Q: The target is UPF0102 protein E6H00_06215, from the Terrabacteria group: MPPGPARGAVGRHTSGHPASEGAPARRQRLGRLGEEAAVAVLRSRGYRILERNVRLRRGEVDVIAEEHGNLVFVEVKARRSEVYGTPAEAVGPRKQRALAALAAAYCSRRGLGERACRFDVVEVRLDRGGRPIRVDVLRDAFRP

The starting nanobody, numbered sequentially along its chain, is: EVQLVESGGGLVQAGGSLRLSCVASGITFSDSATAWYRQPPGNERDWVATILVDLTYYADSVKGRFTVSRDNAKNTLYLQMNSLEPEDTATYYCWDHENNIWGQGTLVTVSS

Folding the sequences together gives this model.
Amino acid sequence: MPPGPARGAVGRHTSGHPASEGAPARRQRLGRLGEEAAVAVLRSRGYRILERNVRLRRGEVDVIAEEHGNLVFVEVKARRSEVYGTPAEAVGPRKQRALAALAAAYCSRRGLGERACRFDVVEVRLDRGGRPIRVDVLRDAFRP
Amino acid sequence: EVQLVESGGGLVQAGGSLRLSCVASGITFSDSATAWYRQPPGNERDWVATILVDLTYYADSVKGRFTVSRDNAKNTLYLQMNSLEPEDTATYYCWDHENNIWGQGTLVTVSS
């Protein structure tokens, strides 16, 4: 096997950026590249993207899509590649309730039935330079 | 068995072009990134380009000159290298993130 890439060799730290990104106190927001990667993978799996970055009084959701007649609310989470092998971080109860409330409001405005709604999680793995290197789609990740 | 095999390297004059290929077997390029890296003689391996689905990213040193692409029907990753410079001399490696595997590399030598 040839030697693997030094993960730190890509995107060398020439600009004085702190090594820590998305410190625990404030996780780095999913960047444009990560969001684009999530959308690209969802489309490749047959999702039809309806809306992005939806903010309502009750919360926000990264993507609203349709898959095989289901209205799908998608939360996109980014994580560093060094955390591979760790199970995808679960969406906490507070966020689940916020997403459920957002979904109910969205469906009410459009006259859609609640049983047509599904909640997916997309995990985007990023390299040290913030570039997407893997996207995992967890369908039906929770039911509030 | 998962395997990546690079080809297309060789000797080329500065200003010239080459197209590298990386054929995969045992895997299907899909939702994970595949990438090109290069290792100049006596130096560490540097990232060159990445493709994820239809999204592409490039190192600043090659942006505008190199193009990464993928042919799903042939299960092959390509690197089109134009306007080659002597500094592009390196062994070029294909890498698949999903399986964390590397090819054996293909040598590119750019003469002045």
């Amino acid at each position: 096997m040839p030697p693997g890439p030094a993960r730190g060799a890509v995107g060398r730290h020439t600009s004085g950026h702190p090594a820590s990104e998305g410190a625990p106190a404030r996780r780095q927001r999913l960047g444009r590249l990560g969001e684009e990667a999530a959308v690209a993978v969802l489309r490749s799996r047959g999702y039809r993207i309806l809306e992005r970055n939806v903010r309502l009084r009750r919360g926000e959701v990264d993507v609203i899509a349709e898959e095989h007649g289901n209205l799908v609310f998608v939360e996109v989470k980014a994580r560093r590649s060094e955390v591979y092998g760790t199970p995808a971080e679960a969406v906490g109860p507070r966020k689940q309730r916020a997403l459920a409330a957002l979904a109910a409001a969205y469906c009410s405005r459009r006259g859609l039935g609640e049983r047509a709604c599904r909640f997916d999680v997309v995990e985007v793995r990023l390299d040290r330079g913030g570039r997407p290197i893997r996207v995992d789609v967890l369908r039906d990740a929770f039911r509030p | 068995e998962v395997q990546l095999v690079e080809s297309g390297g060789g000797l080329v004059q500065a200003g010239g072009s080459l197209r590298l290929s990386c054929v995969a077997s045992g895997i299907t390029f899909s939702d994970s990134a595949t990438a090109w890296y290069r290792q100049p003689p006596g130096n560490e391996r540097d990232w060159v380009a990445t493709i994820l689905v239809d999204l592409t990213y490039y190192a600043d040193s090659v942006k505008g000159r190199f193009t990464v692409s993928r042919d799903n029907a042939k299960n092959t990753l390509y690197l089109q290298m134009n306007s080659l410079e002597p500094e592009d001399t390196a062994t070029y490696y294909c890498w698949d993130h999903e399986n964390n595997i590397w090819g054996q590399g293909t040598l590119v030598t750019v003469s002045s």

A: All structures here, and all verdicts on whether binding rises, falls or holds steady, are computed rather than measured.

Q: What does Ser32Tyr + Leu52Tyr do in the first round?

A: The pair is predicted to weaken binding, so the start remains the running best. The binder's Ser32, in CDR1, grazes target Ile133 and Arg134, while Leu52, in CDR2, rests on target Pro132. The variant has no reliable pose. Two bulky rings may crowd this stretch, though neither can be blamed individually.

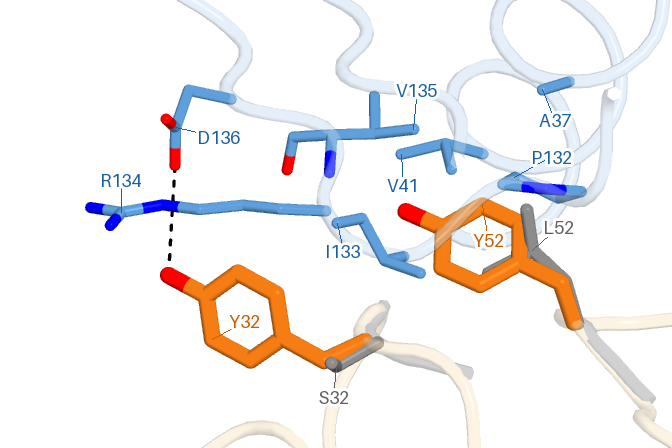
Ser32Tyr + Leu52Tyr near target Pro132, Ile133 and Arg134, with old side chains gray, new ones orange and target residues blue. Each close-up shows one of several predicted models, with close polar atoms joined by dashes; some don't hold up in repeat predictions, and the text doesn't count them.

Q: And Ala33Val?

A: It scores below the running best and is dropped. Ala33, in CDR1, lies against target Ile133, and their backbones share a hydrogen bond. With valine, the model cannot place the binder confidently. Backbones this close probably leave little space for a branched side chain.

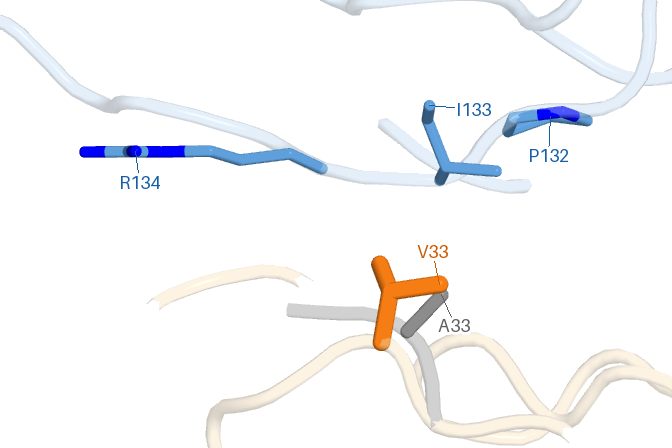
Ala33Val overlaid on the earlier pose, beside target Pro132, Ile133 and Arg134.

Q: How does Ala33Leu compare?

A: This variant is less likely to bind than the running best, by the model. Leucine branches farther from the backbone than valine, yet the pose is again uncertain. That suggests size is the obstacle to pairing with target Ile133, and alanine stays.

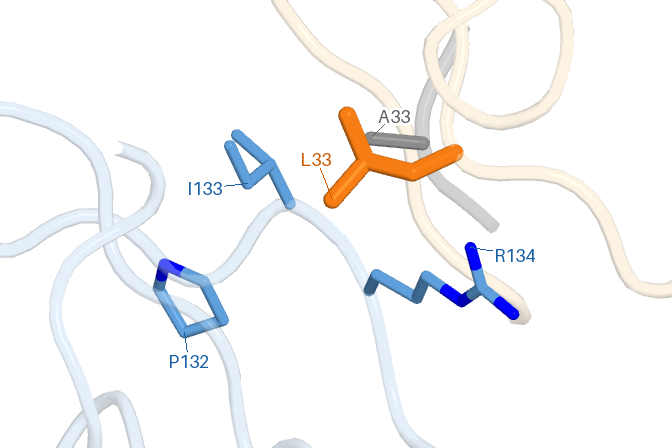
Ala33Leu overlaid on the earlier pose, beside target Pro132, Ile133 and Arg134.

Q: What about Leu55Asp + Tyr57Glu, in CDR2?

A: The combination is computed to be unfavorable and is discarded. Leu55 lies along the target helix at Glu36, Ala37 and Ala40, and Tyr57 covers target Leu33, Arg131 and Pro132. No dependable pose emerges. Two negative charges plausibly suit this largely nonpolar surface poorly, especially near Glu36.

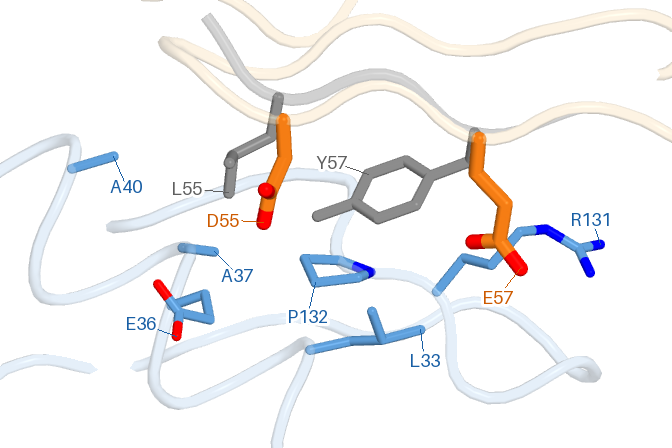
Leu55Asp + Tyr57Glu overlaid on the earlier pose, near target Leu33, Glu36, Ala37 and Pro132.

Q: What happens with Tyr57Ile?

A: It is predicted to boost binding greatly and becomes the running best. Isoleucine keeps tyrosine's contacts with target Leu33 and Pro132 but gives up Arg131. The binder shifts, and its Leu55 leaves target Ala40. A compact hydrophobic side chain may seat better here, since the contacts alone do not explain the gain.

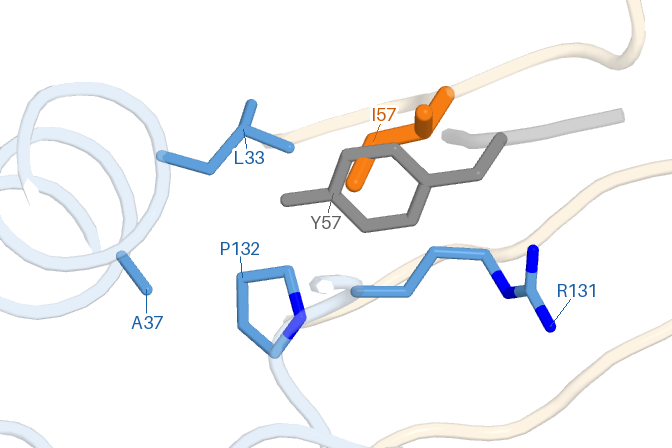
Tyr57Ile with target Leu33, Arg131 and Pro132.

Q: How does Ala33Val + Glu98Gln fare?

A: It scores far below the running best and is set aside. Glutamine removes the charge behind the salt bridge from Glu98, in CDR3, to target Arg134, while valine enlarges the residue against Ile133. The pose is unresolved. Valine is suspect because it also scores lower alone, but glutamine's share is unknown.

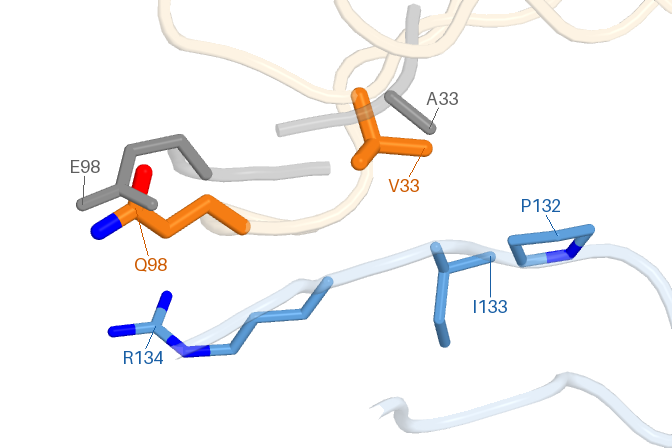
Ala33Val + Glu98Gln overlaid on the earlier pose, near target Ile133 and Arg134.

Q: And Ala33Val + His97Lys?

A: The model finds this variant much less likely to bind, so it is not kept. In the running best, CDR3's His97 hydrogen-bonds to the backbone of target Ile133 and leans on Ile133 and Arg134. The variant lacks a trustworthy pose, but with valine present, that says little about lysine.

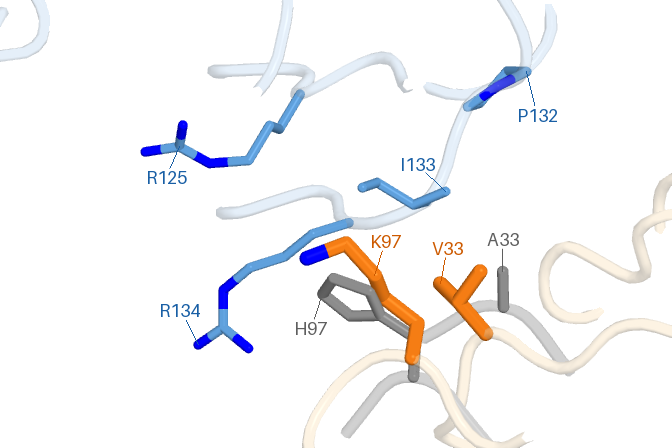
Ala33Val + His97Lys overlaid on the earlier pose, near target Pro132, Ile133 and Arg134.

Q: What comes of His97Gly + Glu98Gln?

A: Together they are predicted to strengthen binding, and both carry forward. Gly97 only brushes target Ile133, without histidine's hydrogen bond, and Gln98 trades the salt bridge for a faint touch on Arg134. Those bonds appear dispensable, though their loss does not explain the improvement.

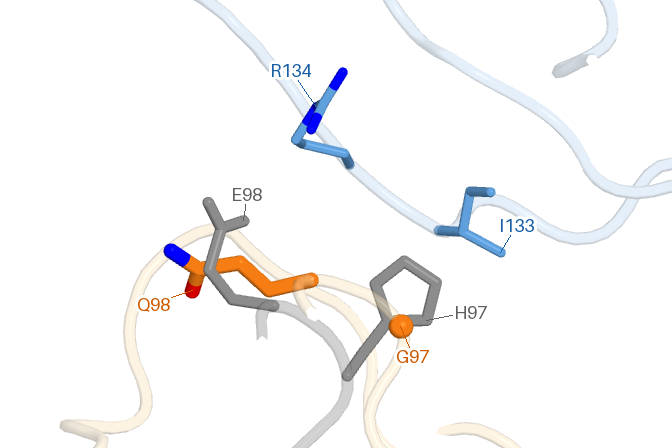
His97Gly + Glu98Gln with target Ile133 and Arg134.

Q: What does Ser32Asp + Gly97Lys do?

A: It scores above the running best and takes its place. Where Ser32 grazed target Ile133, Asp32 sits against Arg134, and Lys97 makes firmer contact with Ile133 than glycine did. The pose moves, bringing the binder's Leu52 onto target Ile133 and Val135. Aspartate may complement arginine's charge, and lysine's hydrocarbon stem may suit isoleucine, but the credit cannot be divided.

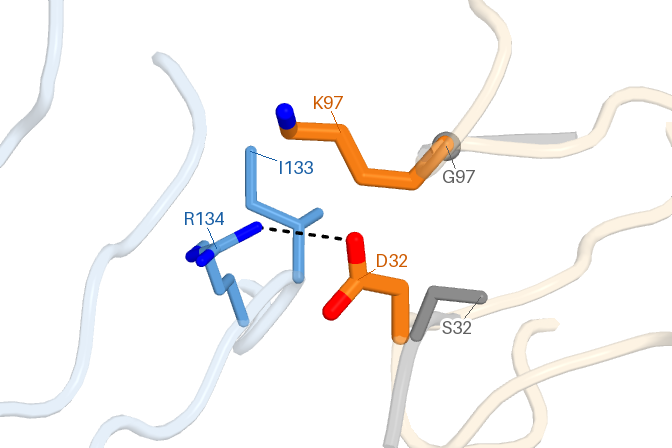
Ser32Asp + Gly97Lys with target Ile133 and Arg134, the old binder overlaid on the new pose.

Q: What about Asp32Ser + Tyr58Asp?

A: Binding is predicted to diminish sharply, and the pair is rejected. Ser32 hardly reaches target Arg134, the binder shifts, and its Trp95 loses target Ile133. Position 58, in CDR2, has no persistent target contact with either side chain. The result fits a useful role for Asp32, although Asp58 could be disturbing the binder indirectly.

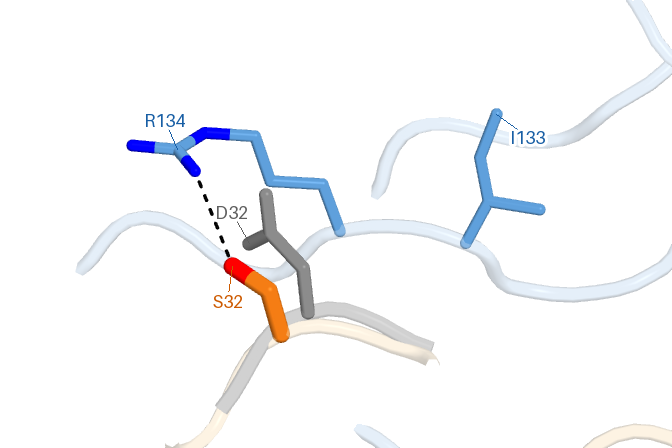
Asp32Ser with target Ile133 and Arg134.

Q: How does Asp32Gly + Leu52Arg turn out?

A: It is computed to be highly unfavorable, leaving the running best unchanged. Glycine removes the side chain that meets target Arg134, and arginine puts a charge where Leu52 nestles against target Pro132, Ile133 and Val135. Either could account for the absence of a convincing pose.

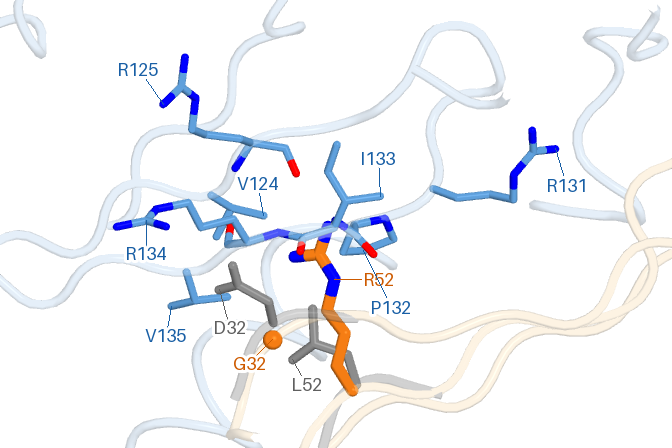
Asp32Gly + Leu52Arg overlaid on the earlier pose, near target Pro132, Ile133, Arg134 and Val135.

Q: And Leu55Ile + Lys97Asp?

A: This pair scores well below the running best and is abandoned, with no settled pose. Isoleucine alters the shape that meets target Glu36 and Ala37, while aspartate lacks the long stem that Lys97 lays on target Ile133. Both are plausible costs.

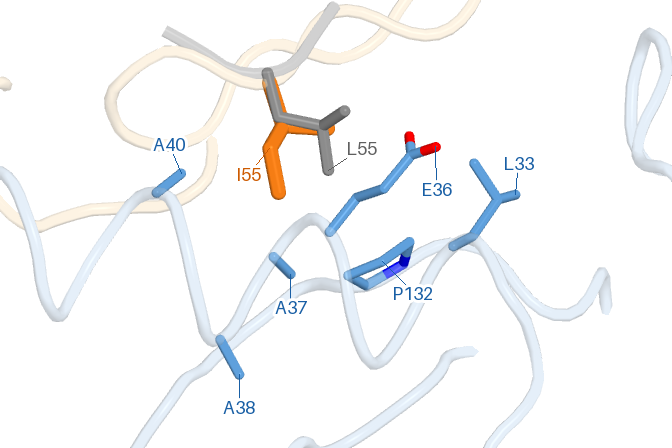
Leu55Ile overlaid on the earlier pose, near target Glu36, Ala37 and Ala40.

Q: What does Thr50Pro do?

A: It is predicted to weaken binding severely, so threonine stays. Thr50, in CDR2, only skims target Arg131 and Pro132, yet the variant cannot be placed reliably. Proline restricts the backbone and has no amide hydrogen, so it may distort the binder itself.

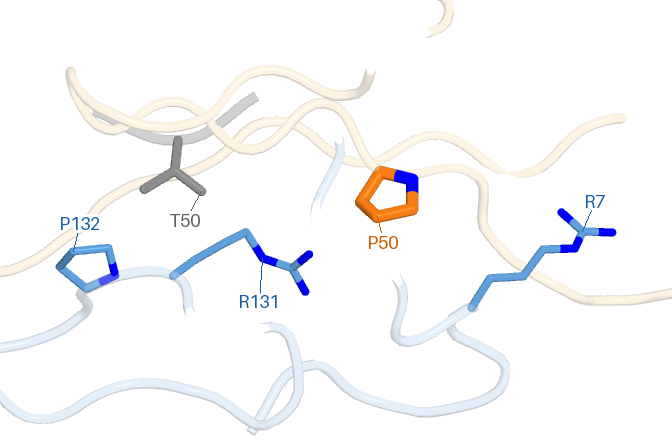
Thr50Pro overlaid on the earlier pose, near target Arg131 and Pro132.

Q: How about Leu52Met?

A: By the model, it is far less likely to bind, and leucine is retained. Methionine is also hydrophobic, but gives no clear pose. Target Pro132, Ile133 and Val135 seem to favor leucine's compact, branched shape, which also fits the paired rounds with tyrosine and arginine.

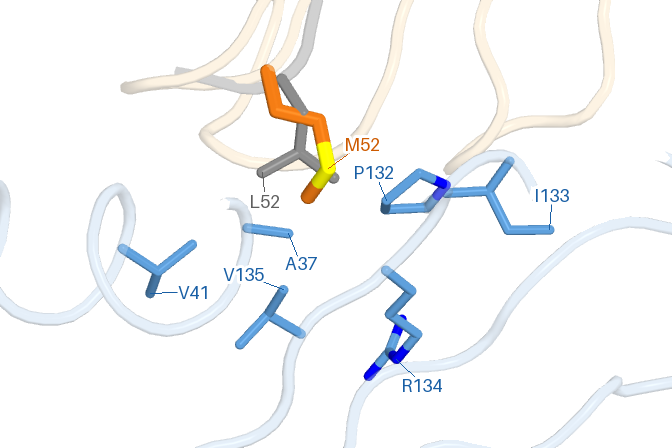
Leu52Met overlaid on the earlier pose, near target Pro132, Ile133 and Val135.

Q: And Ile57Pro?

A: The replacement is computed to be strongly unfavorable and is not adopted. Ile57 spans target Leu33 and Pro132, whereas the proline variant's pose is indeterminate. Proline's short ring may fail to reach both, or may bend the binder's backbone.

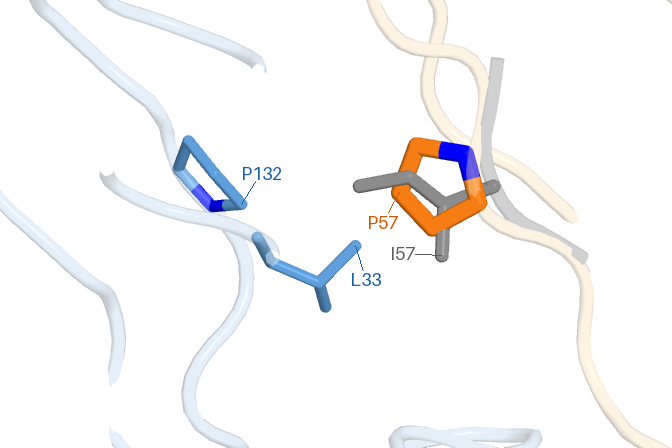
Ile57Pro overlaid on the earlier pose, near target Leu33 and Pro132.

Q: Which design is best overall?

A: The one carrying Ser32Asp + Tyr57Ile + His97Lys + Glu98Gln scores far above the start, with a confidently modelled interface: EVQLVESGGGLVQAGGSLRLSCVASGITFSDDATAWYRQPPGNERDWVATILVDLTIYADSVKGRFTVSRDNAKNTLYLQMNSLEPEDTATYYCWDKQNNIWGQGTLVTVSS

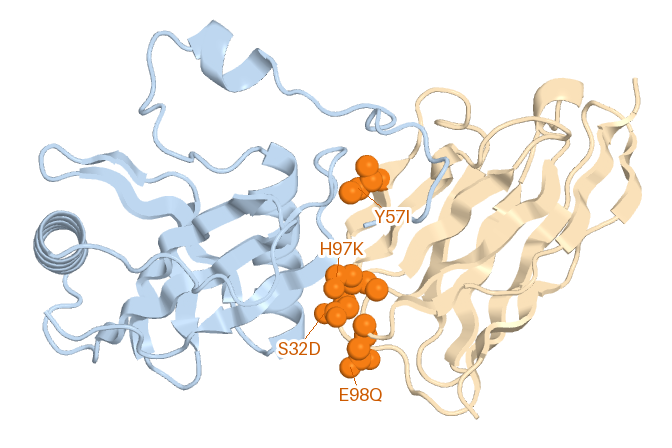
The final complex, with the target pale blue, the binder pale orange and side chains that differ from the start as orange spheres.

Q: What does this target want from a binder?

A: The predictions favor close packing around target Ile133. The binder needs a small residue at 33, where alanine pairs backbones with it, while Trp95 and Lys97 add contact and Asp32 meets neighboring Arg134. CDR2 supplies aliphatic side chains: Leu52 on target Pro132, Ile133 and Val135, Ile57 on Leu33 and Pro132, and Val53 and Leu55 along the helix. The binder's Asp31 forms a salt bridge to target Arg45, and its framework Trp47 and Trp102 touch target Arg131 and Pro3, though none of these three is varied.

The predictions disfavor enlarging Ala33, exchanging Leu52 even for methionine, and proline at 50 or 57. Less certainly, because the evidence comes from paired replacements, they argue against losing Asp32 or putting acidic residues at 55, 57 or 97.